# Editing a minibinder against FAS-associated death domain protein

The target is FAS-associated death domain protein, an adaptor in death-receptor signalling, here from a ray-finned fish (Actinopteri).

Target sequence: MGEFLGLLYQISGSLDSENLKNLKFLCGDDIRKKELENISSGTDLFKNLMEKGKISIDNTGFLRLLLTEIKREDLLEKLDNFEKYGSGAQDDLPDAEEIEHLETAFEVICDNLGKQWKMFARKIGITDARLDQIQDRHPCDMREQIMQVLKTWQKVQGKGANAAELIRKLRECRLNLVADNVDEKLKTMQN

Starting 64-residue binder: NFLLSEEFREEFEEFKRSMQRVFREQNGGRELSEAERERGEQEFFIFAEVFVREMEKEARRRAQ

Structure prediction before any mutation:
């Protein structure tokens, strides 16, 4: 929700007065004339459309239509990126069981990964620039550095984040003992 | 009440971070006029009201 409202705020700040005028015209069938008179920003407009259920985190089609009609392809790109990473689909919620498995895997990895954690971080897609930031923010705290690597990976993967993928990456890095520890711990959670 | 829950706090922190990030990006410069600061605050509260309402709706759906 917060990222969606952040997107709407970003779009609002990019609208010029002609864009807003055109958007208000396009919304004439959805917003009463009295309400339109009180809309002086994209923020006001988007709040109204959300109140009416015309746009939501799960329904961005009308927003896409509006941005298309005012020919703001740069803003359409931002919406496309949100839909890809923020997911407007109902499948964007992780399975509660998988979230618990990931939390367990994170704890095992933080406790057992050791000095080769940067190699593993690169293998799962964390950039060297990001690693430098993590080390700068958490100096001399390797466990916290590893946790931040894992949290970053989780955020990037979104719905695709699962414990099986972490186990596979650990084995690709020849960290089989750590992978075995994760696998064993997850098996004890299966009841 | 869901508004007092740890889940709500985490979601609200994400909302605040997203709004702050966008505000900084759009205002690029280091110094903000008082008018710019007030405008940003007004827009934050507009979307904070939307945020609270949407989170309350989600809480009601979960309670059913």
């Amino acid at each position: 929700m917060g990222e969606f409202l952040g997107l709407l705020y970003q779009i609002s700040g990019s609208l010029d007065s002609e864009n807003l005028k055109n958007l208000k015209f396009l919304c004439g069938d959805d917003i009463r004339k009295k309400e339109l008179e009180n809309i002086s920003s994209g923020t006001d407009l988007f709040k109204n459309l959300m109140e009416k259920g015309k746009i939501s985190i799960d329904n961005t089609g009308f927003l896409r239509l509006l941005l298309t009609e005012i020919k703001r392809e740069d803003l359409l790109e931002k919406l496309d990126n949100f839909e890809k990473y923020g997911s407007g689909a109902q499948d964007d919620l992780p399975d509660a069981e998988e979230i618990e498995h990931l939390e367990t895997a994170f704890e095992v990895i933080c406790d057992n990964l050791g000095k080769q954690w940067k190699m593993f971080a690169r293998k799962i897609g964390i950039t060297d620039a990001r690693l430098d930031q993590i080390q700068d923010r958490h100096p001399c705290d390797m466990r916290e550095q590893i946790m931040q690597v894992l949290k970053t990976w989780q955020k990037v993967q979104g719905k695709g984040a699962n414990a099986a993928e972490l186990i596979r990456k650990l084995r690709e890095c020849r960290l089989n003992l750590v992978a075995d520890n994760v696998d064993e711990k997850l098996k004890t959670m299966q009841n | 009440n869901f508004l007092l829950s740890e889940e709500f706090r985490e979601e609200f922190e994400e909302f605040k971070r997203s709004m702050q990030r966008v505000f900084r990006e759009q205002n690029g410069g280091r110094e903000l006029s008082e008018a710019e600061r007030e405008r940003g605050e007004q827009e934050f509260f507009i979307f904070a009201e939307v945020f609270v309402r949407e989170m309350e709706k989600e809480a009601r759906r979960r309670a059913q």

The site spans two largely helical stretches of the target, M1 to S14 and T43 to E51. They offer nonpolar surface at M1, L5, L8, Y9 and M50, alongside charges at E3, D44, K47 and E51. The binder's first helix lies along the first stretch, while its second helix reaches both.

All structures and binding outcomes here come from computation, with nothing measured. Each step edits the current lead, meaning the best binder so far.

## 1. E43I/F47M

Carrying E43I/F47M, the binder is predicted to interact far more weakly than the starting design. In the second helix, binder E43 rests against target Y9 and T43, and binder F47 nestles among target L5, L8, Y9, T43 and F46. The variant cannot be placed reliably. Losing that well-surrounded ring is a plausible cause, though neither edit is tested alone.

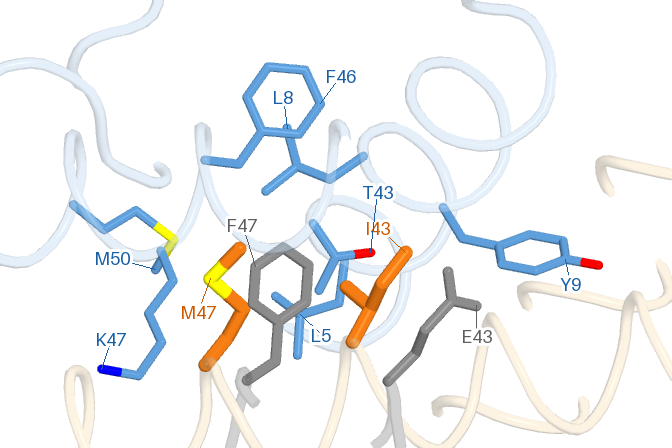
E43I/F47M near target L5, L8, Y9 and T43, with old side chains gray, new ones orange and target residues blue. In every panel, a dashed line is a polar contact in that particular model; the text goes by what most predictions agree on, which may be fewer bonds.

## 2. M19F/E54K

When M19F/E54K is applied, contact with the target should weaken sharply. Binder M19, in the first helix, meets target Y9, while binder E54, in the second, meets target M1 and M50. With a rigid ring at one position and reversed charge at the other, no dependable binding arrangement emerges.

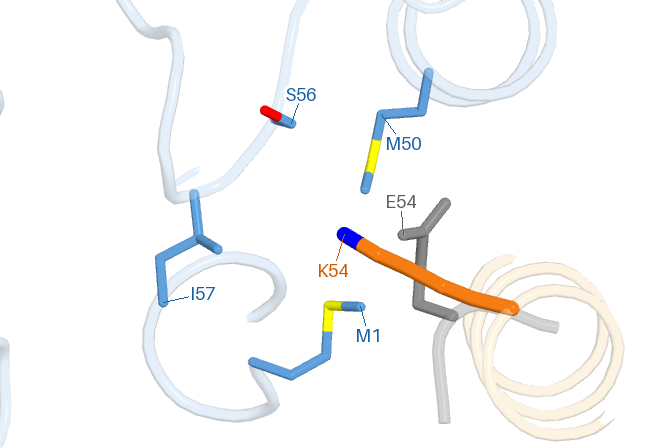
E54K near target M1, M50, S56 and I57.

## 3. V50L/E54P

Once V50L/E54P is made, the modelled interaction is severely undermined. Binder V50 fits against target K47 and M50, where leucine may be too large. Proline, lacking a backbone hydrogen-bond donor, probably also disrupts the second helix. The variant's placement is uncertain.

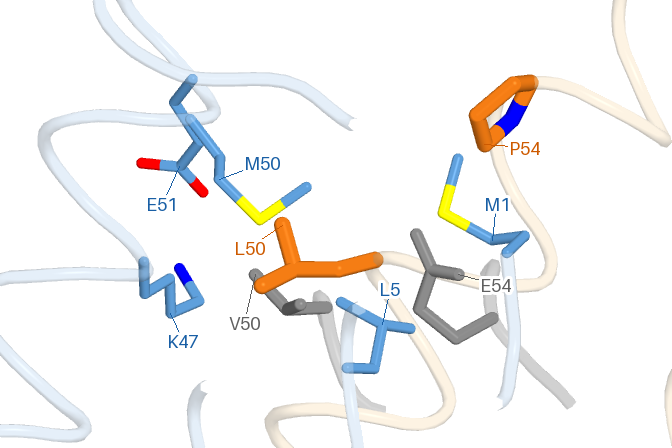
V50L/E54P near target M1, K47 and M50.

## 4. V50K/F51I

The predicted outcome of V50K/F51I is a large loss of engagement. Lysine would bring positive charge toward target K47, and isoleucine removes the binder ring covering target M1 and L5. Either could explain why no convincing complex forms.

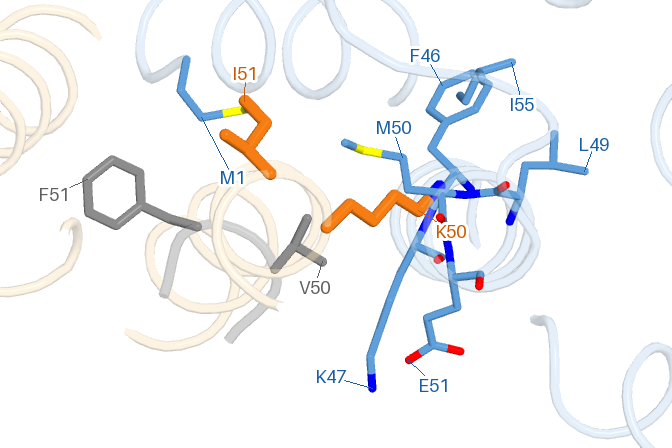
V50K/F51I laid onto the earlier pose, near target M1, K47 and M50.

## 5. Q26R/I46Y

Judged against the current lead, the Q26R/I46Y variant's computed hold is far looser. Binder Q26 hydrogen-bonds to the backbone of target Q10 and lies against target G13; binder I46 leans on target T43 and K47. Both replacements are bulkier and may crowd the interface, but there is no trustworthy pose to check.

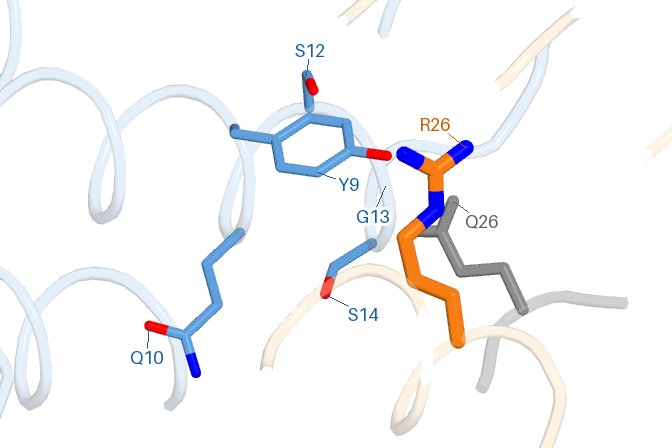
Q26R near target Q10, G13 and S14.

## 6. F23L/G40A

Carrying F23L/G40A, the binder forms a stronger predicted interaction and becomes the current lead. Binder F23 presses on target Y9, whereas leucine only grazes it, as binder position 40 does before and after. These contacts do not explain the gain. Alanine favors helices more than glycine does, so it may steady the second helix.

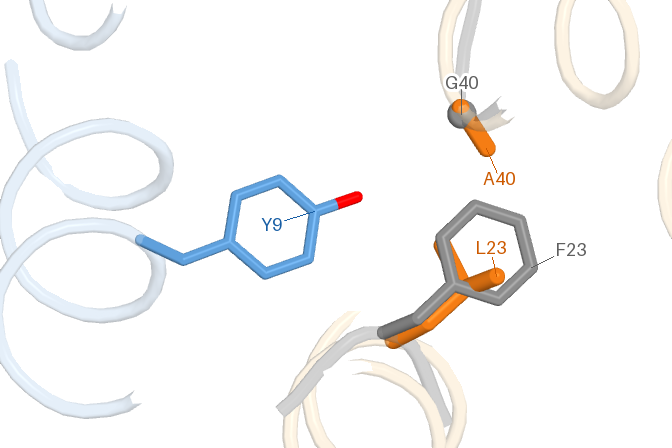
F23L/G40A beside target Y9, with the old binder laid onto the new pose.

## 7. V22Q/E54Y

When V22Q/E54Y is applied, binding is expected to weaken greatly. Binder Q22 keeps valine's contacts with target Y9 and Q10, reaches target G6 and hydrogen-bonds to Q10. Binder position 54 trades target M50 for I57, and binder M55 loses target M1. A new hydrogen bond guarantees little, perhaps because burying a polar group costs its bonds to water.

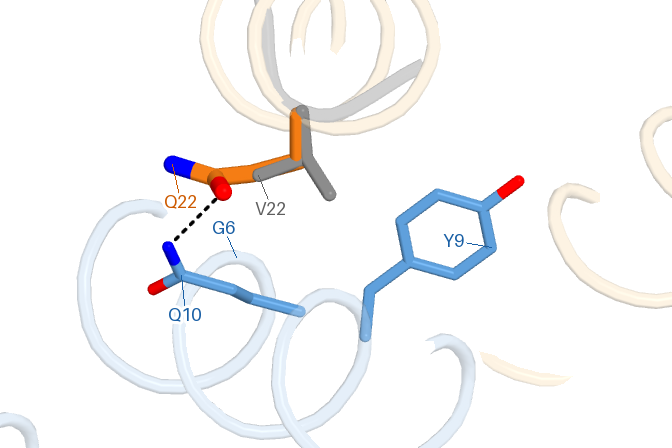
V22Q near target G6, Y9 and Q10.

## 8. E14M/M55Q

Once E14M/M55Q is made, the predicted interaction is badly undermined. Binder position 14 leaves target E3 for K155, and binder position 55 loses target M1. The binder shifts, and its Q26 gives up the backbone hydrogen bond. Any relief of repulsion from target E3 appears to be outweighed.

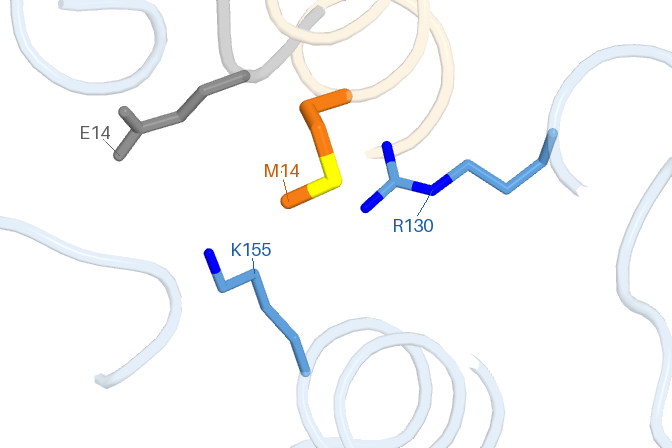
E14M near target R130 and K155, with the old binder laid onto the new pose.

## 9. F15Y/F47Y

For F15Y/F47Y, the computed outcome is a steep loss of engagement. Binder position 15 still contacts target G2 and L5. Binder Y47 gains hydrogen bonds to target S12, T43 and the L8 backbone, but loses target F46 as the pose moves. The added hydroxyls may suit these largely nonpolar surroundings poorly.

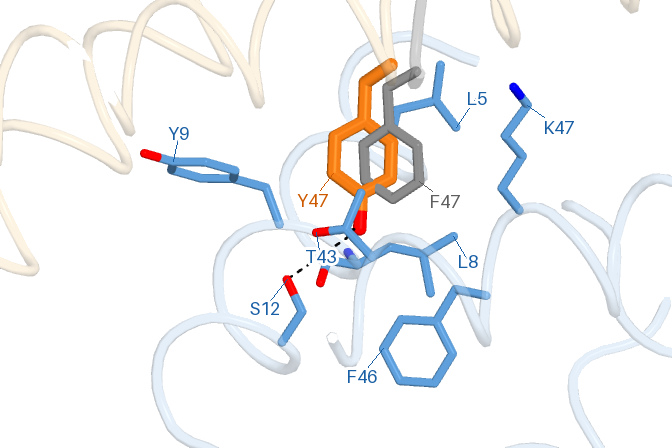
F47Y among target L5, L8, Y9, S12 and T43.

## 10. F15M/F51N

Against the current lead, the F15M/F51N variant's predicted hold is much looser. Both replaced binder rings contact target L5, one from each helix. A flexible chain and a small polar amide probably cover that leucine poorly, and the variant finds no reliable placement.

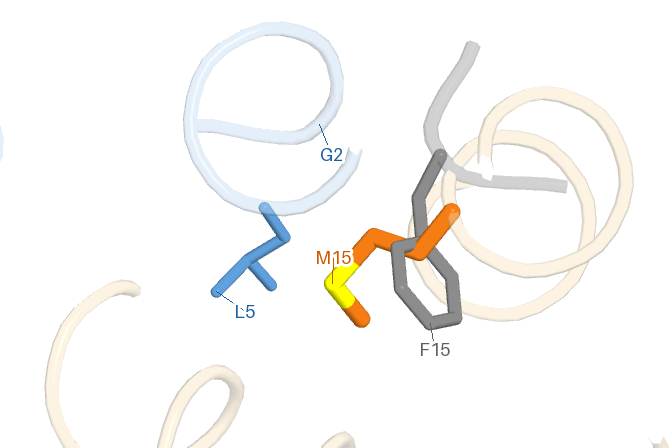
F15M laid onto the earlier pose, near target G2 and L5.

## 11. Q26L/E43D

With Q26L/E43D, the binder is modelled to bind more strongly, and both edits carry forward. Binder L26 stays against target G13 but cannot make glutamine's hydrogen bond. The shorter binder D43 keeps its contacts with target Y9 and T43, including a hydrogen bond to T43. As the pose shifts, binder M19 reaches target L5 and binder E25 hydrogen-bonds to target Q10, so the gain may reflect a better overall fit.

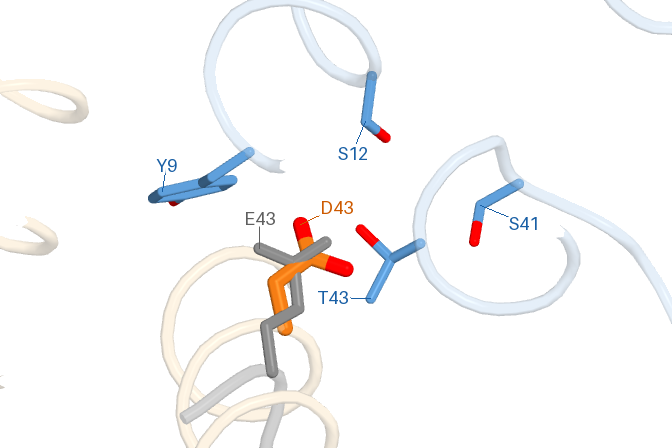
E43D near target Y9, S12, S41 and T43.

## 12. L23F/E49P

When L23F/E49P is applied, predicted binding weakens drastically. The restored binder F23 again presses on target Y9, but proline removes the salt bridge from binder E49 to target K47 and may distort the second helix. The pose changes, and binder D43 loses target T43.

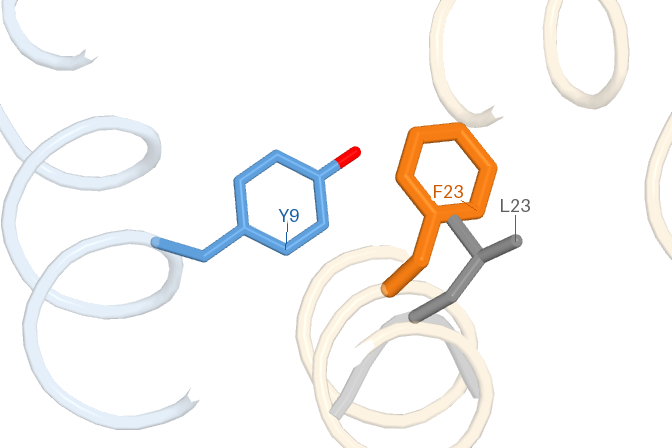
L23F beside target Y9, with the old binder laid onto the new pose.

## 13. F47L/E54D

Once F47L/E54D is made, the computed interaction is greatly undermined. Both side chains shrink and the binder moves: its L47 no longer reaches target L5 or L8, and its D54 keeps target M1 but loses M50. Reduced coverage of nonpolar surface is a likely cause.

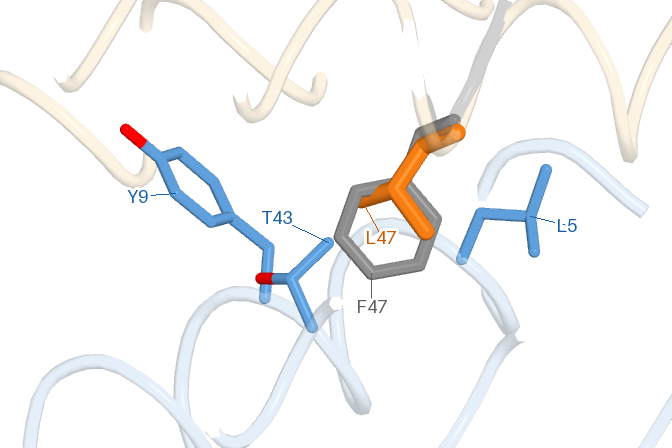
F47L near target L5, Y9 and T43, with the old binder laid onto the new pose.

## 14. S18E/N27H

The predicted outcome of S18E/N27H is improved engagement, making this the current lead. Binder S18 only brushes target G2 and E3, whereas the longer glutamate settles against both, despite sharing E3's charge. Binder position 27 has no consistent target contact before or after. That suggests S18E matters more, although the pair is never separated.

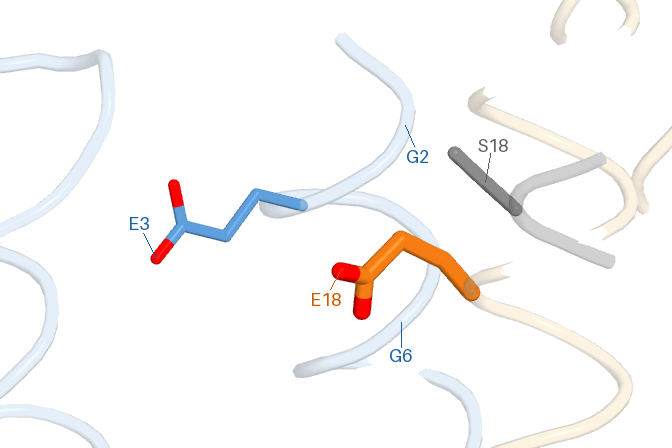
S18E near target G2, E3 and G6.

## 15. A40V/I46R

Judged against the current lead, the A40V/I46R variant's modelled hold is looser. Binder position 40 still just skims target Y9. Binder R46 keeps isoleucine's contacts and adds a hydrogen bond to target T43 and a salt bridge to target D44. However, binder L23 and L26 lose their packing against target Y9, which may outweigh those gains.

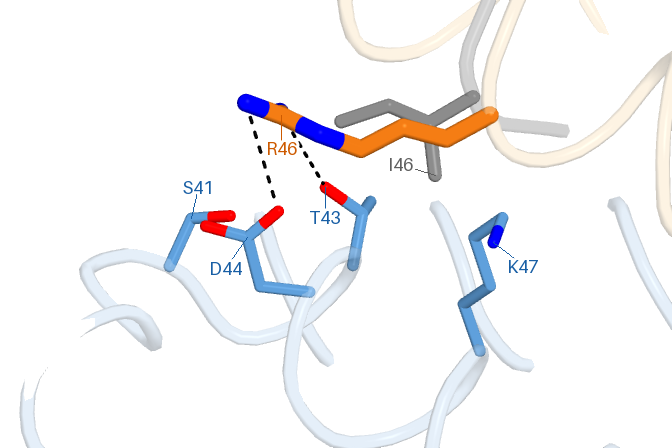
I46R near target S41, T43, D44 and K47.

## The final design and what this target wants

The best design comes from step 14. It carries S18E/F23L/Q26L/N27H/G40A/E43D and is predicted to bind far better than the start, with a confidently modelled interface.

Final sequence: NFLLSEEFREEFEEFKREMQRVLRELHGGRELSEAERERAEQDFFIFAEVFVREMEKEARRRAQ

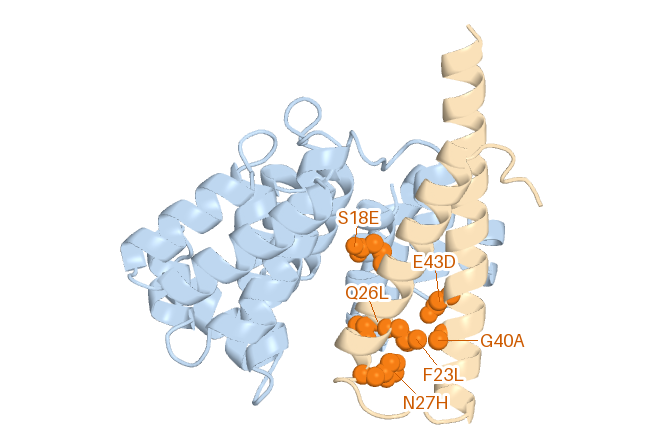
The final complex, with the target pale blue, the binder pale orange and side chains that differ from the start as orange spheres.

The predictions favor a nonpolar core, with binder F15, F47 and F51 around target L5, and binder M19, V22, L23 and L26 along target Y9. They also favor keeping compact binder I46 and V50 against target K47, and the longer binder E54 and M55 over target M1.

Around that core, the favored design sets binder E18 against target G2 and E3, and hydrogen-bonds binder D43 to target T43. Binder E49 and R53 form salt bridges with target K47 and E51, respectively.

The predictions argue against shrinking the core rings or making them more polar, placing proline in the second helix, and trading packing for extra polar bonds. Because the edits come in pairs, each single-position preference remains an inference.